Scientist: The target is ribulose-phosphate 3-epimerase from the Terrabacteria group.

Target sequence: MKVSLSILTADFANMESSLHDALEITDYVHMDIMDGEFVPNISIGPAFVKAIRKITDKPFDTHLMIMHPQNYIKQFVDAGSQYITFHVEADCDIKKTIDLIKSYGVKAGISIKPKTKVEDILEYLPLVDMVLVMSVEPGFGGQSFMMDSIDKVKALKELKEKNNYSYLINIDGGIKDSTAPLISPYVDLAVSGSYVCNAENPKERIDILHNL

Starting binder: SLNLEEYRFKSALEIEQFALSLAEKYGLDPEAFIELYYALMKAFRKNEKGEWEIGAEGAKTVEAVFERLKAKAAQ

Predicted starting complex, target first:
Amino acid sequence: MKVSLSILTADFANMESSLHDALEITDYVHMDIMDGEFVPNISIGPAFVKAIRKITDKPFDTHLMIMHPQNYIKQFVDAGSQYITFHVEADCDIKKTIDLIKSYGVKAGISIKPKTKVEDILEYLPLVDMVLVMSVEPGFGGQSFMMDSIDKVKALKELKEKNNYSYLINIDGGIKDSTAPLISPYVDLAVSGSYVCNAENPKERIDILHNL
Amino acid sequence: SLNLEEYRFKSALEIEQFALSLAEKYGLDPEAFIELYYALMKAFRKNEKGEWEIGAEGAKTVEAVFERLKAKAAQ
């Protein structure tokens, strides 16, 4: 299973010592963008992403938890994102936003909250390069993995194979050694944050996820 | 000093642009910019008008971080 390393919970005051080994072996860097409107917290923006671009060559899996994603696509393209994923629950024209991302030569993704069903996004599956399933509510830390998300990644895998779609199946929230085996047969990659970043040996934890 | 208590920002993006402007003005490298923005993000709070503002203790904390980063950049 591939890993998308979330740096949201990293110790930015001591970043280079705690993250260096993890950044060397992760497959993607997951960028959690929160605007205080779509979710009640703020996090990082385009200038922060651009700064991280300068300290790693790994591809960026940029996750927009913002209310009007269509207004910010160019800034996150210019910041160095390889995938830009936005929420279908945001206030935007979903198809136009997918087209806008693709117009810059960047891969487009869509994300769904725990309450949003796979049936609600069927029309977008042939259009996107990634589907991100949230296994926790976006915008909050310290949440437990929601078991209902397993059925969603199962359904996305079946739809992908049946229809010969090309999207990556990604999952975010509560991914660790006890939960990752439940979803590893069905996903292409998983987002892991505190499980890796707060470990004594972040590299060893990524290796565990890689072997699933 | 930065006079941080005088600032009112309309969005998180404006806070980030402010941090970027300081980093450019004082030659802060990417890691110093990341640390400065993190300090600002933790200190600013949304007020009753929906604007982002900082209190006196938060301002002192951010200014201490900024002075350290500025001194390091001057070396």
């Amino acid at each position: 299973m591939k890993v998308s390393l979330s740096i949201l919970t990293a110790d930015f005051a001591n970043m280079e010592s705690s993250l260096h080994d993890a950044l060397e072996i992760t497959d993607y860097v997951h960028m959690d963008i929160m605007d205080g409107e779509f979710v009640p917290n703020i996090s990082i923006g385009p200038a922060f992403v651009k700064a991280i671009r300068k300290i790693t060559d790994k591809p960026f899996d940029t996750h927009l938890m913002i209310m009007h994603p269509q207004n910010y696509i160019k800034q996150f393209v210019d910041a160095g994102s390889q995938y830009i994923t936005f929420h279908v629950e945001a206030d935007c024209d979903i198809k136009k936003t997918i087209d806008l991302i693709k117009s810059y030569g960047v891969k487009a993704g869509i994300s769904i909250k725990p309450k949003t069903k796979v049936e609600d996004i069927l029309e977008y599956l042939p259009l996107v390069d990634m589907v991100l399933v949230m296994s926790v509510e976006p915008g909050f830390g310290g949440q437990s993995f929601m078991m209902d998300s397993i059925d969603k990644v199962k359904a996305l895998k079946e739809l992908k194979e049946k229809n010969n779609y090309s999207y990556l199946i990604n999952i975010d929230g509560g991914i660790k050694d006890s939960t990752a085996p439940l979803i590893s047969p069905y996903v292409d990659l998983a987002v892991s944050g505190s499980y890796v970043c707060n470990a004594e040996n972040p590299k060893e934890r990524i290796d565990i996820l890689h072997n699933l | 000093s930065l006079n941080l208590e005088e600032y009112r920002f309309k969005s998180a993006l404006e806070i980030e642009q402010f941090a970027l402007s300081l980093a450019e003005k004082y030659g802060l490298d990417p890691e110093a910019f990341i640390e400065l923005y993190y300090a600002l993000m933790k200190a600013f709070r949304k007020n009753e008008k929906g604007e982002w503002e900082i209190g006196a203790e938060g301002a002192k904390t951010v200014e201490a971080v900024f002075e350290r980063l500025k001194a390091k950049a001057a070396q």

Every structure and effect on binding here comes from computation rather than experiment.

If you try E16Y/E31D in the binder, what do you anticipate?

Colleague: A predicted decline. Binder E16 hydrogen-bonds to the backbone of target G45, A47 and F48, while binder E31 lies near the like-charged target E16. This candidate has no reliable pose, but tyrosine may be too bulky for that backbone site.

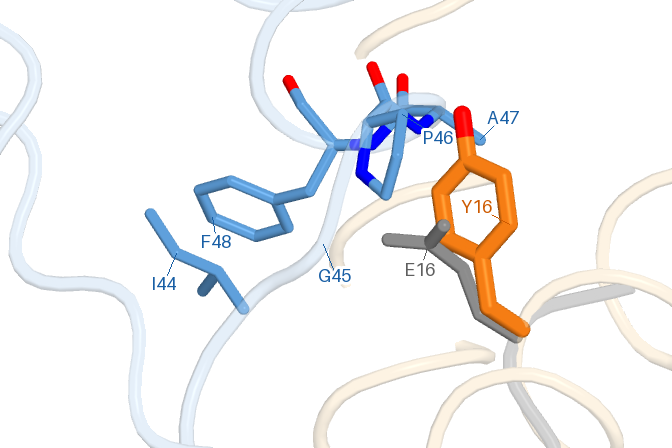
E16Y overlaid on the earlier pose near target G45, A47 and F48, with the old side chain gray, the new one orange and target residues blue. In every panel, a dashed line is a polar contact in that particular model; a bond that most other predictions lack is treated as absent in the text.

Scientist: If we make E16D, do we lose affinity?

Colleague: No, we gain predicted affinity, and this becomes the template, the design we build on. Aspartate, in the binder's first helix, keeps the same hydrogen bonds. Binder L20 now meets target A47, and binder F33 meets target F48, so the shorter side chain may let the helices settle closer.

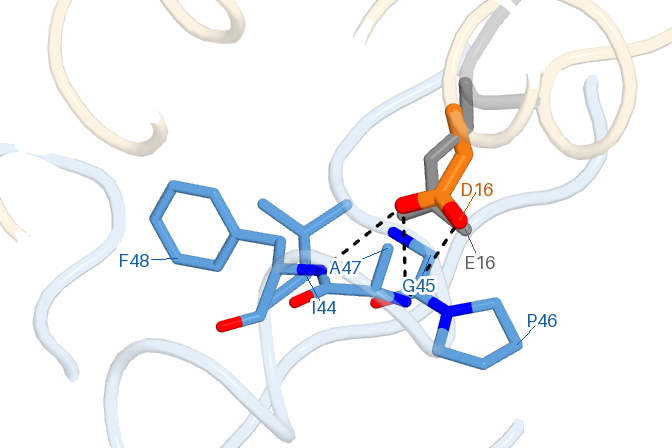
E16D beside target G45, P46, A47 and F48.

Scientist: Would P30L/F33V outcompete the template?

Colleague: No, it is expected to lose badly. In the template's second helix, P30 rests against target A51 and K54, and F33 covers target A47, F48 and A51. The candidate cannot be placed with confidence. Losing the ring may leave a hollow, though replacing proline could also matter.

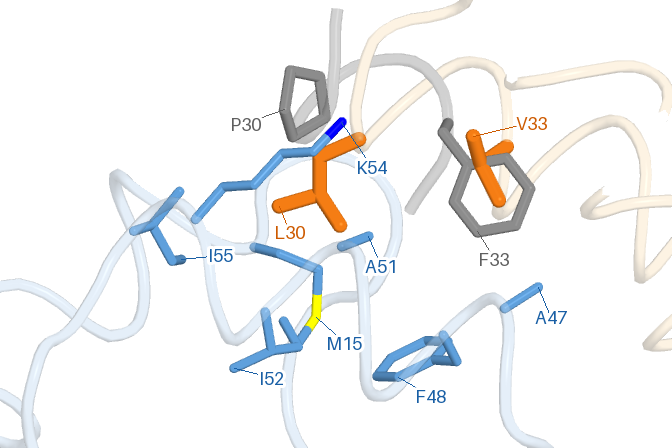
P30L/F33V near target A47, F48, A51 and K54.

Scientist: What do you anticipate from Y37R?

Colleague: A steep decline in predicted binding. Binder Y37, also in the second helix, lies against target S43, I44 and F48 and hydrogen-bonds to the S43 backbone. Arginine's placement is uncertain, but its charge probably suits this hydrophobic patch poorly.

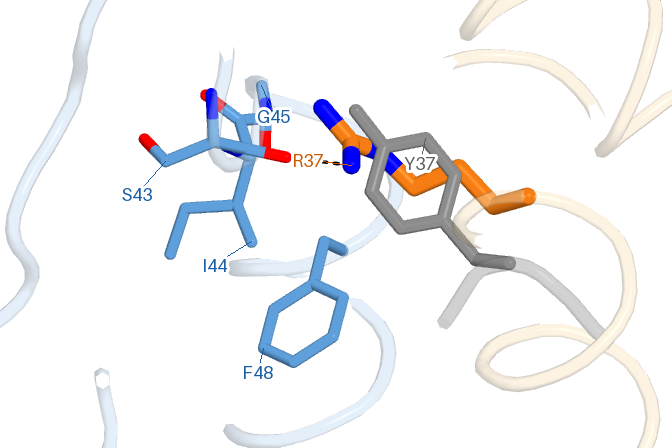
Y37R beside target S43, I44 and F48.

Scientist: Does E35D/W52Y cost us affinity?

Colleague: Yes, predicted affinity falls. Binder position 35 goes from grazing target F12 to touching target A13. In the binder's second strand, tyrosine meets target I42 as tryptophan does. Binder P30 and M41 even gain contacts, so the contacts don't explain the decline.

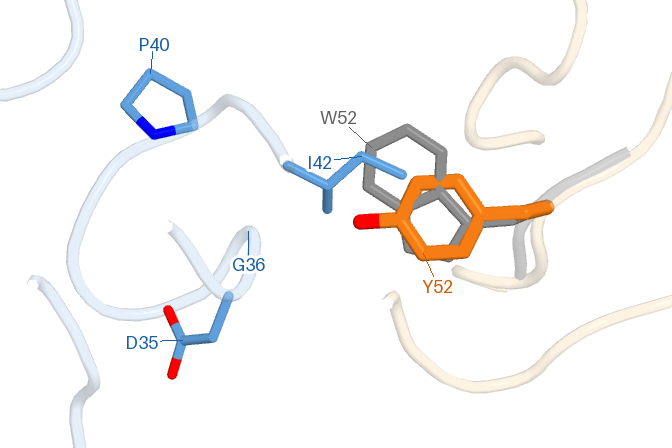
W52Y near target G36, P40 and I42.

Scientist: Would D16A/I34V beat the template to the target?

Colleague: No, it is predicted to fall far behind. Alanine cannot make aspartate's side-chain hydrogen bonds, and valine shortens binder I34, which sits among target F12, F48, A51 and I52. No dependable pose emerges, and this pair alone cannot divide the blame.

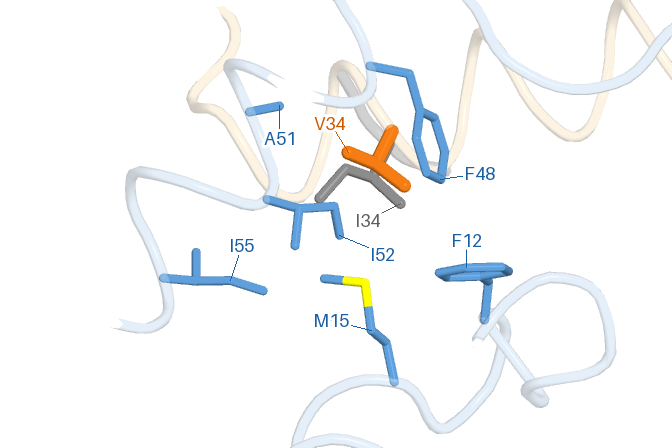
I34V overlaid on the earlier pose near target F12, F48, A51 and I52.

Scientist: What would you expect of E31I/I34V?

Colleague: Essentially no change in modelled binding, so the template stays. Binder position 31 trades a glancing touch on target I55 for contact with target E16. Valine keeps target F12 and F48 but loses A51 and I52. Its tolerance here suggests D16A is the previous candidate's bigger problem, unless E31I is compensating.

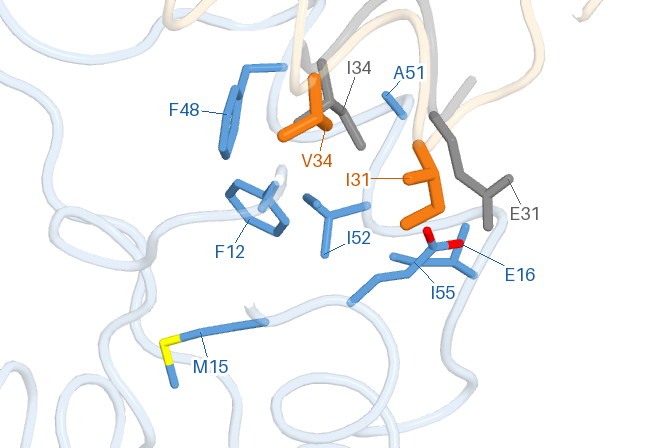
E31I/I34V near target F12, E16, F48 and I55.

Scientist: If we make F33Y/Y37F, does affinity drop?

Colleague: No, predicted affinity holds, and the template is unchanged. Binder Y33 keeps target F48 and A51 but loses A47. Binder F37 stays against target I44 and F48 without the bond to S43. The pose shifts, and binder L13 gains a backbone-to-backbone hydrogen bond with target S43, which may offset the missing hydroxyl.

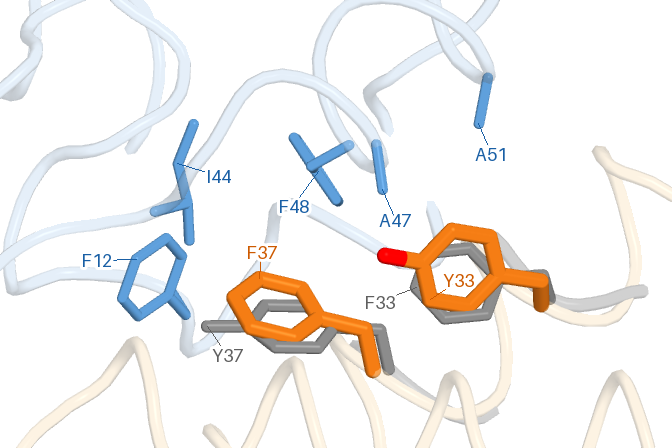
F33Y/Y37F near target I44, F48 and A51, with the old binder overlaid on the new pose.

Scientist: Would D16E/Y37M outcompete the template?

Colleague: Plausibly not; the predictions look evenly matched, so neither substitution is kept. Glutamate makes the same backbone bonds, though binder L20 loses target A47. Methionine retains only target F48, while binder E31 gains a hydrogen bond to target H20. Given aspartate's earlier advantage, the contacts don't fully explain the tie.

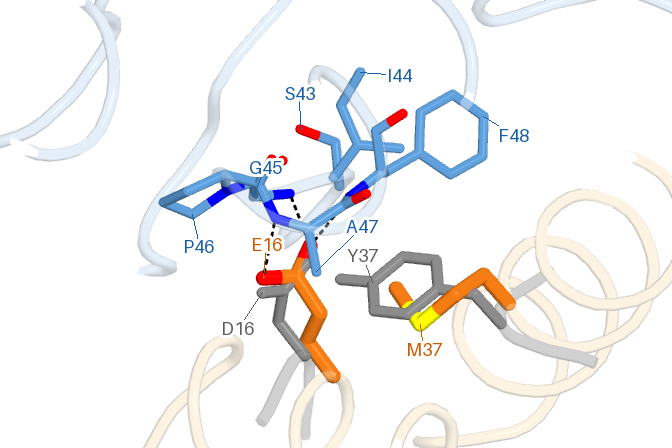
D16E/Y37M beside target S43, G45, A47 and F48.

Scientist: How should binding respond to D16L/L20I?

Colleague: With a large predicted decline. The template's L20 touches target A47, but with no trustworthy pose, isoleucine's contacts are unknown. Leucine at binder position 16, like alanine, has no side-chain acceptor, so it probably leaves the target's backbone amides without a partner.

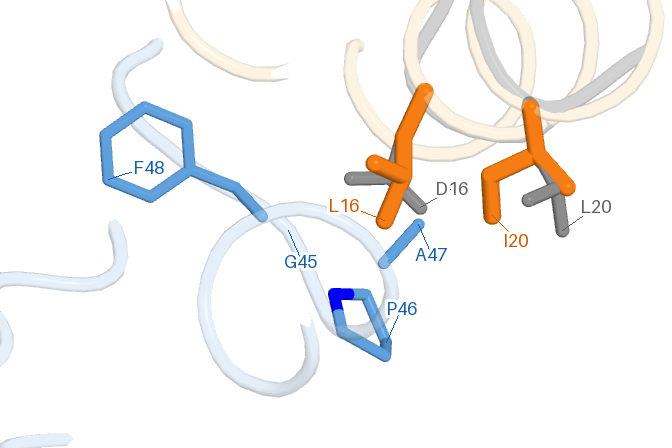
D16L/L20I overlaid on the earlier pose near target G45, A47 and F48.

Scientist: Do we lose affinity with E35I/K46Y?

Colleague: No, predicted affinity rises greatly, making this the template. Where glutamate only brushes target F12, binder I35 lies against both F12 and A13, a nonpolar surface that should suit it. In the binder's first strand, K46 hydrogen-bonds to the backbone of target G36, whereas Y46 finds no lasting contact. Binder Y37 now bonds to the backbone of target G45, and binder D16 loses its bond to target F48. This pair alone cannot assign the credit.

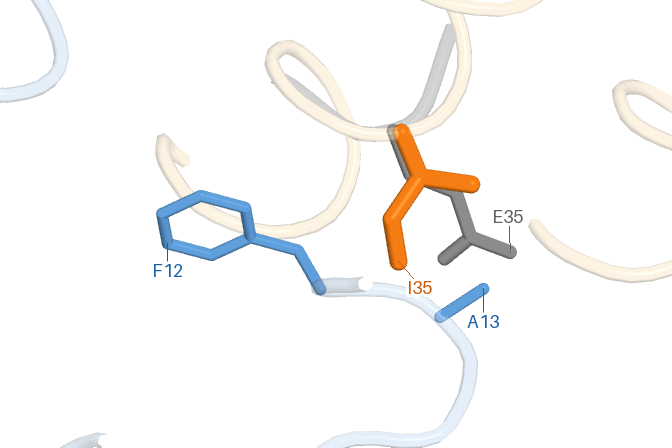
E35I beside target F12 and A13.

Scientist: Would the I35E variant outcompete this template?

Colleague: No, it is expected to lose by a wide margin. Glutamate touches target A13 but gives up F12, and binder Y37 loses its bond to target G45. Since binder Y46 is still present, this isolates I35 as the source of the preceding gain, probably through covering the target's aromatic ring.

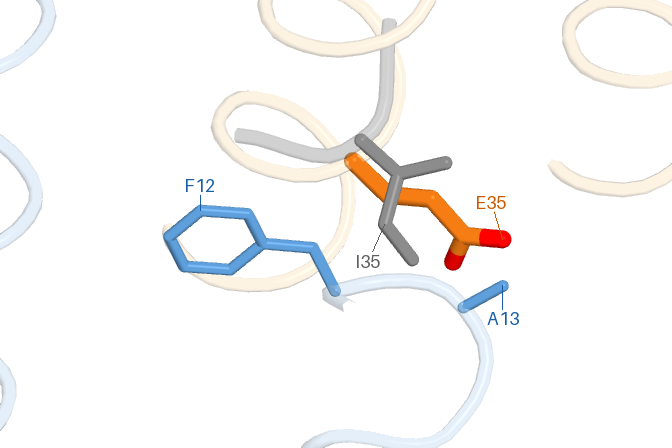
I35E beside target F12 and A13.

Scientist: What outcome do you anticipate for E31R?

Colleague: A sharp fall in computed binding. Arginine forms a salt bridge with target E16 in place of glutamate's hydrogen bond to target H20. Binder Y37 again loses its bond to target G45, so the new charge pair may draw the binder into a poorer fit.

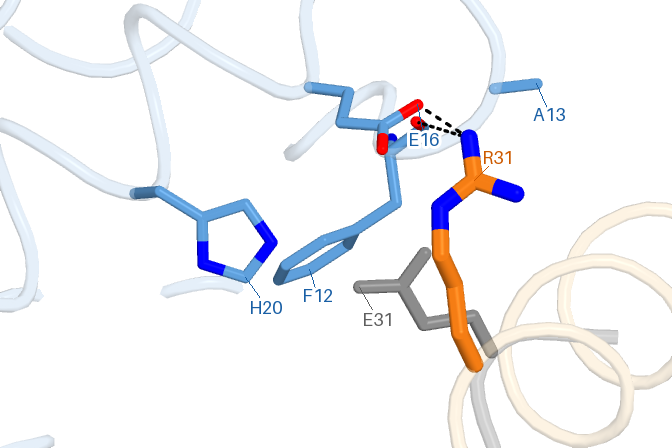
E31R near target E16 and H20.

Scientist: If we make I34M, do we give up affinity?

Colleague: No, predicted affinity is about the same, and the template stays. Methionine keeps isoleucine's contacts with target F12, F48, A51 and I52 and adds M15. Meanwhile binder P30 loses target K54, and binder E31 loses target H20. This hydrophobic patch seems to accept several shapes.

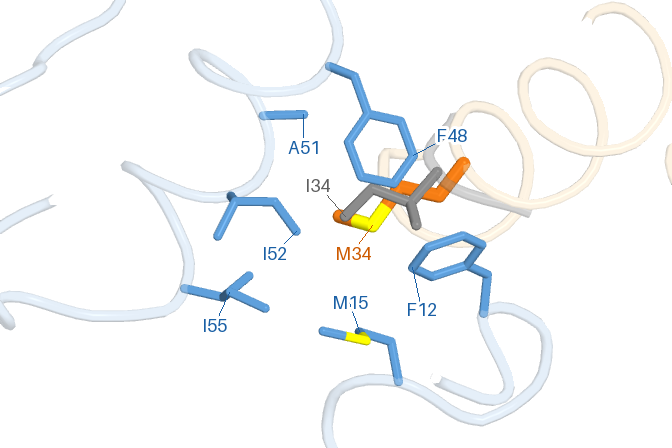
I34M among target F12, M15, F48, A51 and I52.

Scientist: Would I34M/Y46K win against the template?

Colleague: Yes, it is predicted to, and both substitutions carry forward. Binder M34 touches target F12, F48 and I52, though not A51. Binder K46 restores the bond to the backbone of target G36 that tyrosine lacks. Binder W52 also reaches G36, and binder Y38 bonds to the backbone of target L8. With I34M neutral alone, lysine likely supplies the gain, at least alongside methionine.

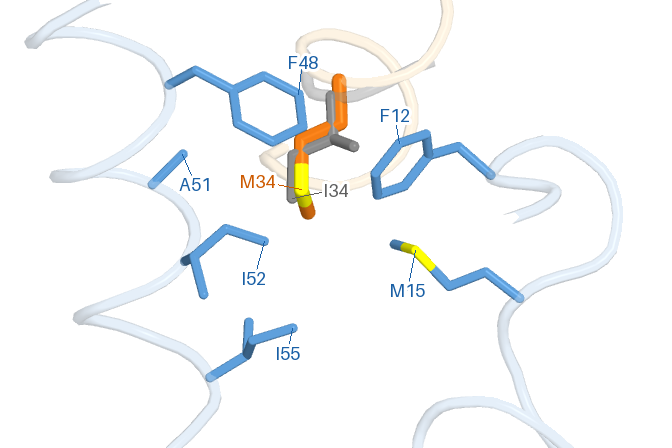
I34M among target F12, F48 and I52.

Scientist: What would you anticipate from D16E/W52F?

Colleague: A large decline in predicted binding. Glutamate bonds to the backbone of target G45, A47 and F48, where the template's aspartate bonds only to A47. However, binder Y37 switches its bond from target G45 to S43, and binder F52 keeps target I42 but loses G36. Either substitution could be responsible, and extra hydrogen bonds evidently guarantee nothing.

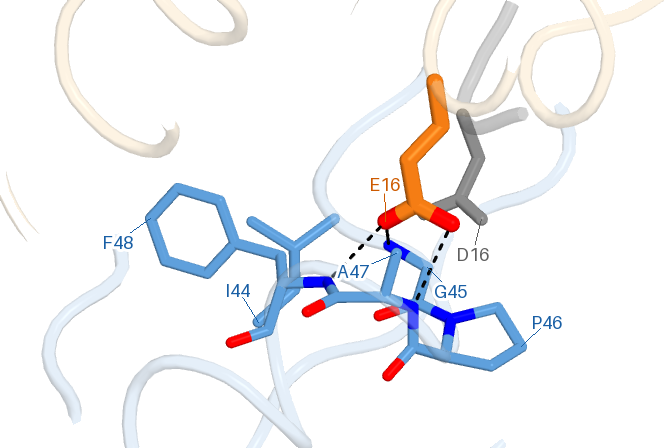
D16E beside target G45, P46, A47 and F48.

Scientist: Which candidate ranks best overall?

Colleague: The one carrying E16D/I34M/E35I relative to the start. It is predicted to bind far better than the starting binder, and its interface is modelled with confidence.

Its sequence: SLNLEEYRFKSALEIDQFALSLAEKYGLDPEAFMILYYALMKAFRKNEKGEWEIGAEGAKTVEAVFERLKAKAAQ

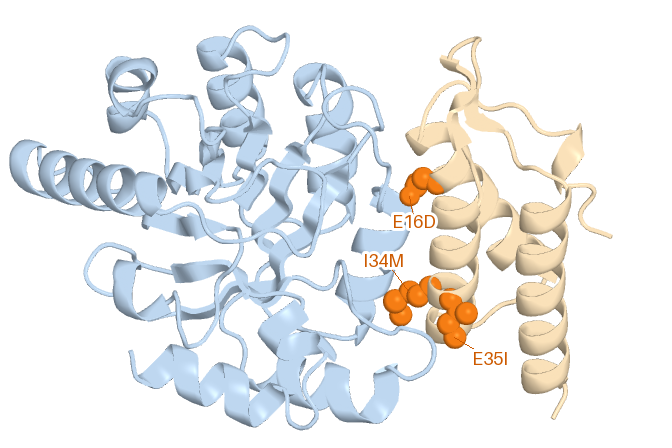
The whole final complex, with the target pale blue, the binder pale orange and the side chains that differ from the start as orange spheres.

Scientist: So what does this target want from a binder?

Colleague: The predictions favor a short hydrogen-bond acceptor, aspartate, at binder position 16, facing the target backbone around A47. They strongly favor nonpolar isoleucine over glutamate at binder position 35, against target F12 and A13.

Binder positions 33, 34 and 37 cover the hydrophobic surface around target F48. Position 33 accepts phenylalanine or tyrosine; 34 accepts isoleucine, methionine or valine; and 37 accepts tyrosine, phenylalanine or methionine, though several of these appear only in paired substitutions. In the strands, the predictions favor binder K46 reaching the backbone of target G36, and W52 lying against target I42.

They argue against arginine at binder position 37, and at 31 despite its salt bridge. More tentatively, since the evidence comes from pairs, they disfavor nonpolar or aromatic residues at binder position 16, smaller rings at 52, and the P30L/F33V combination.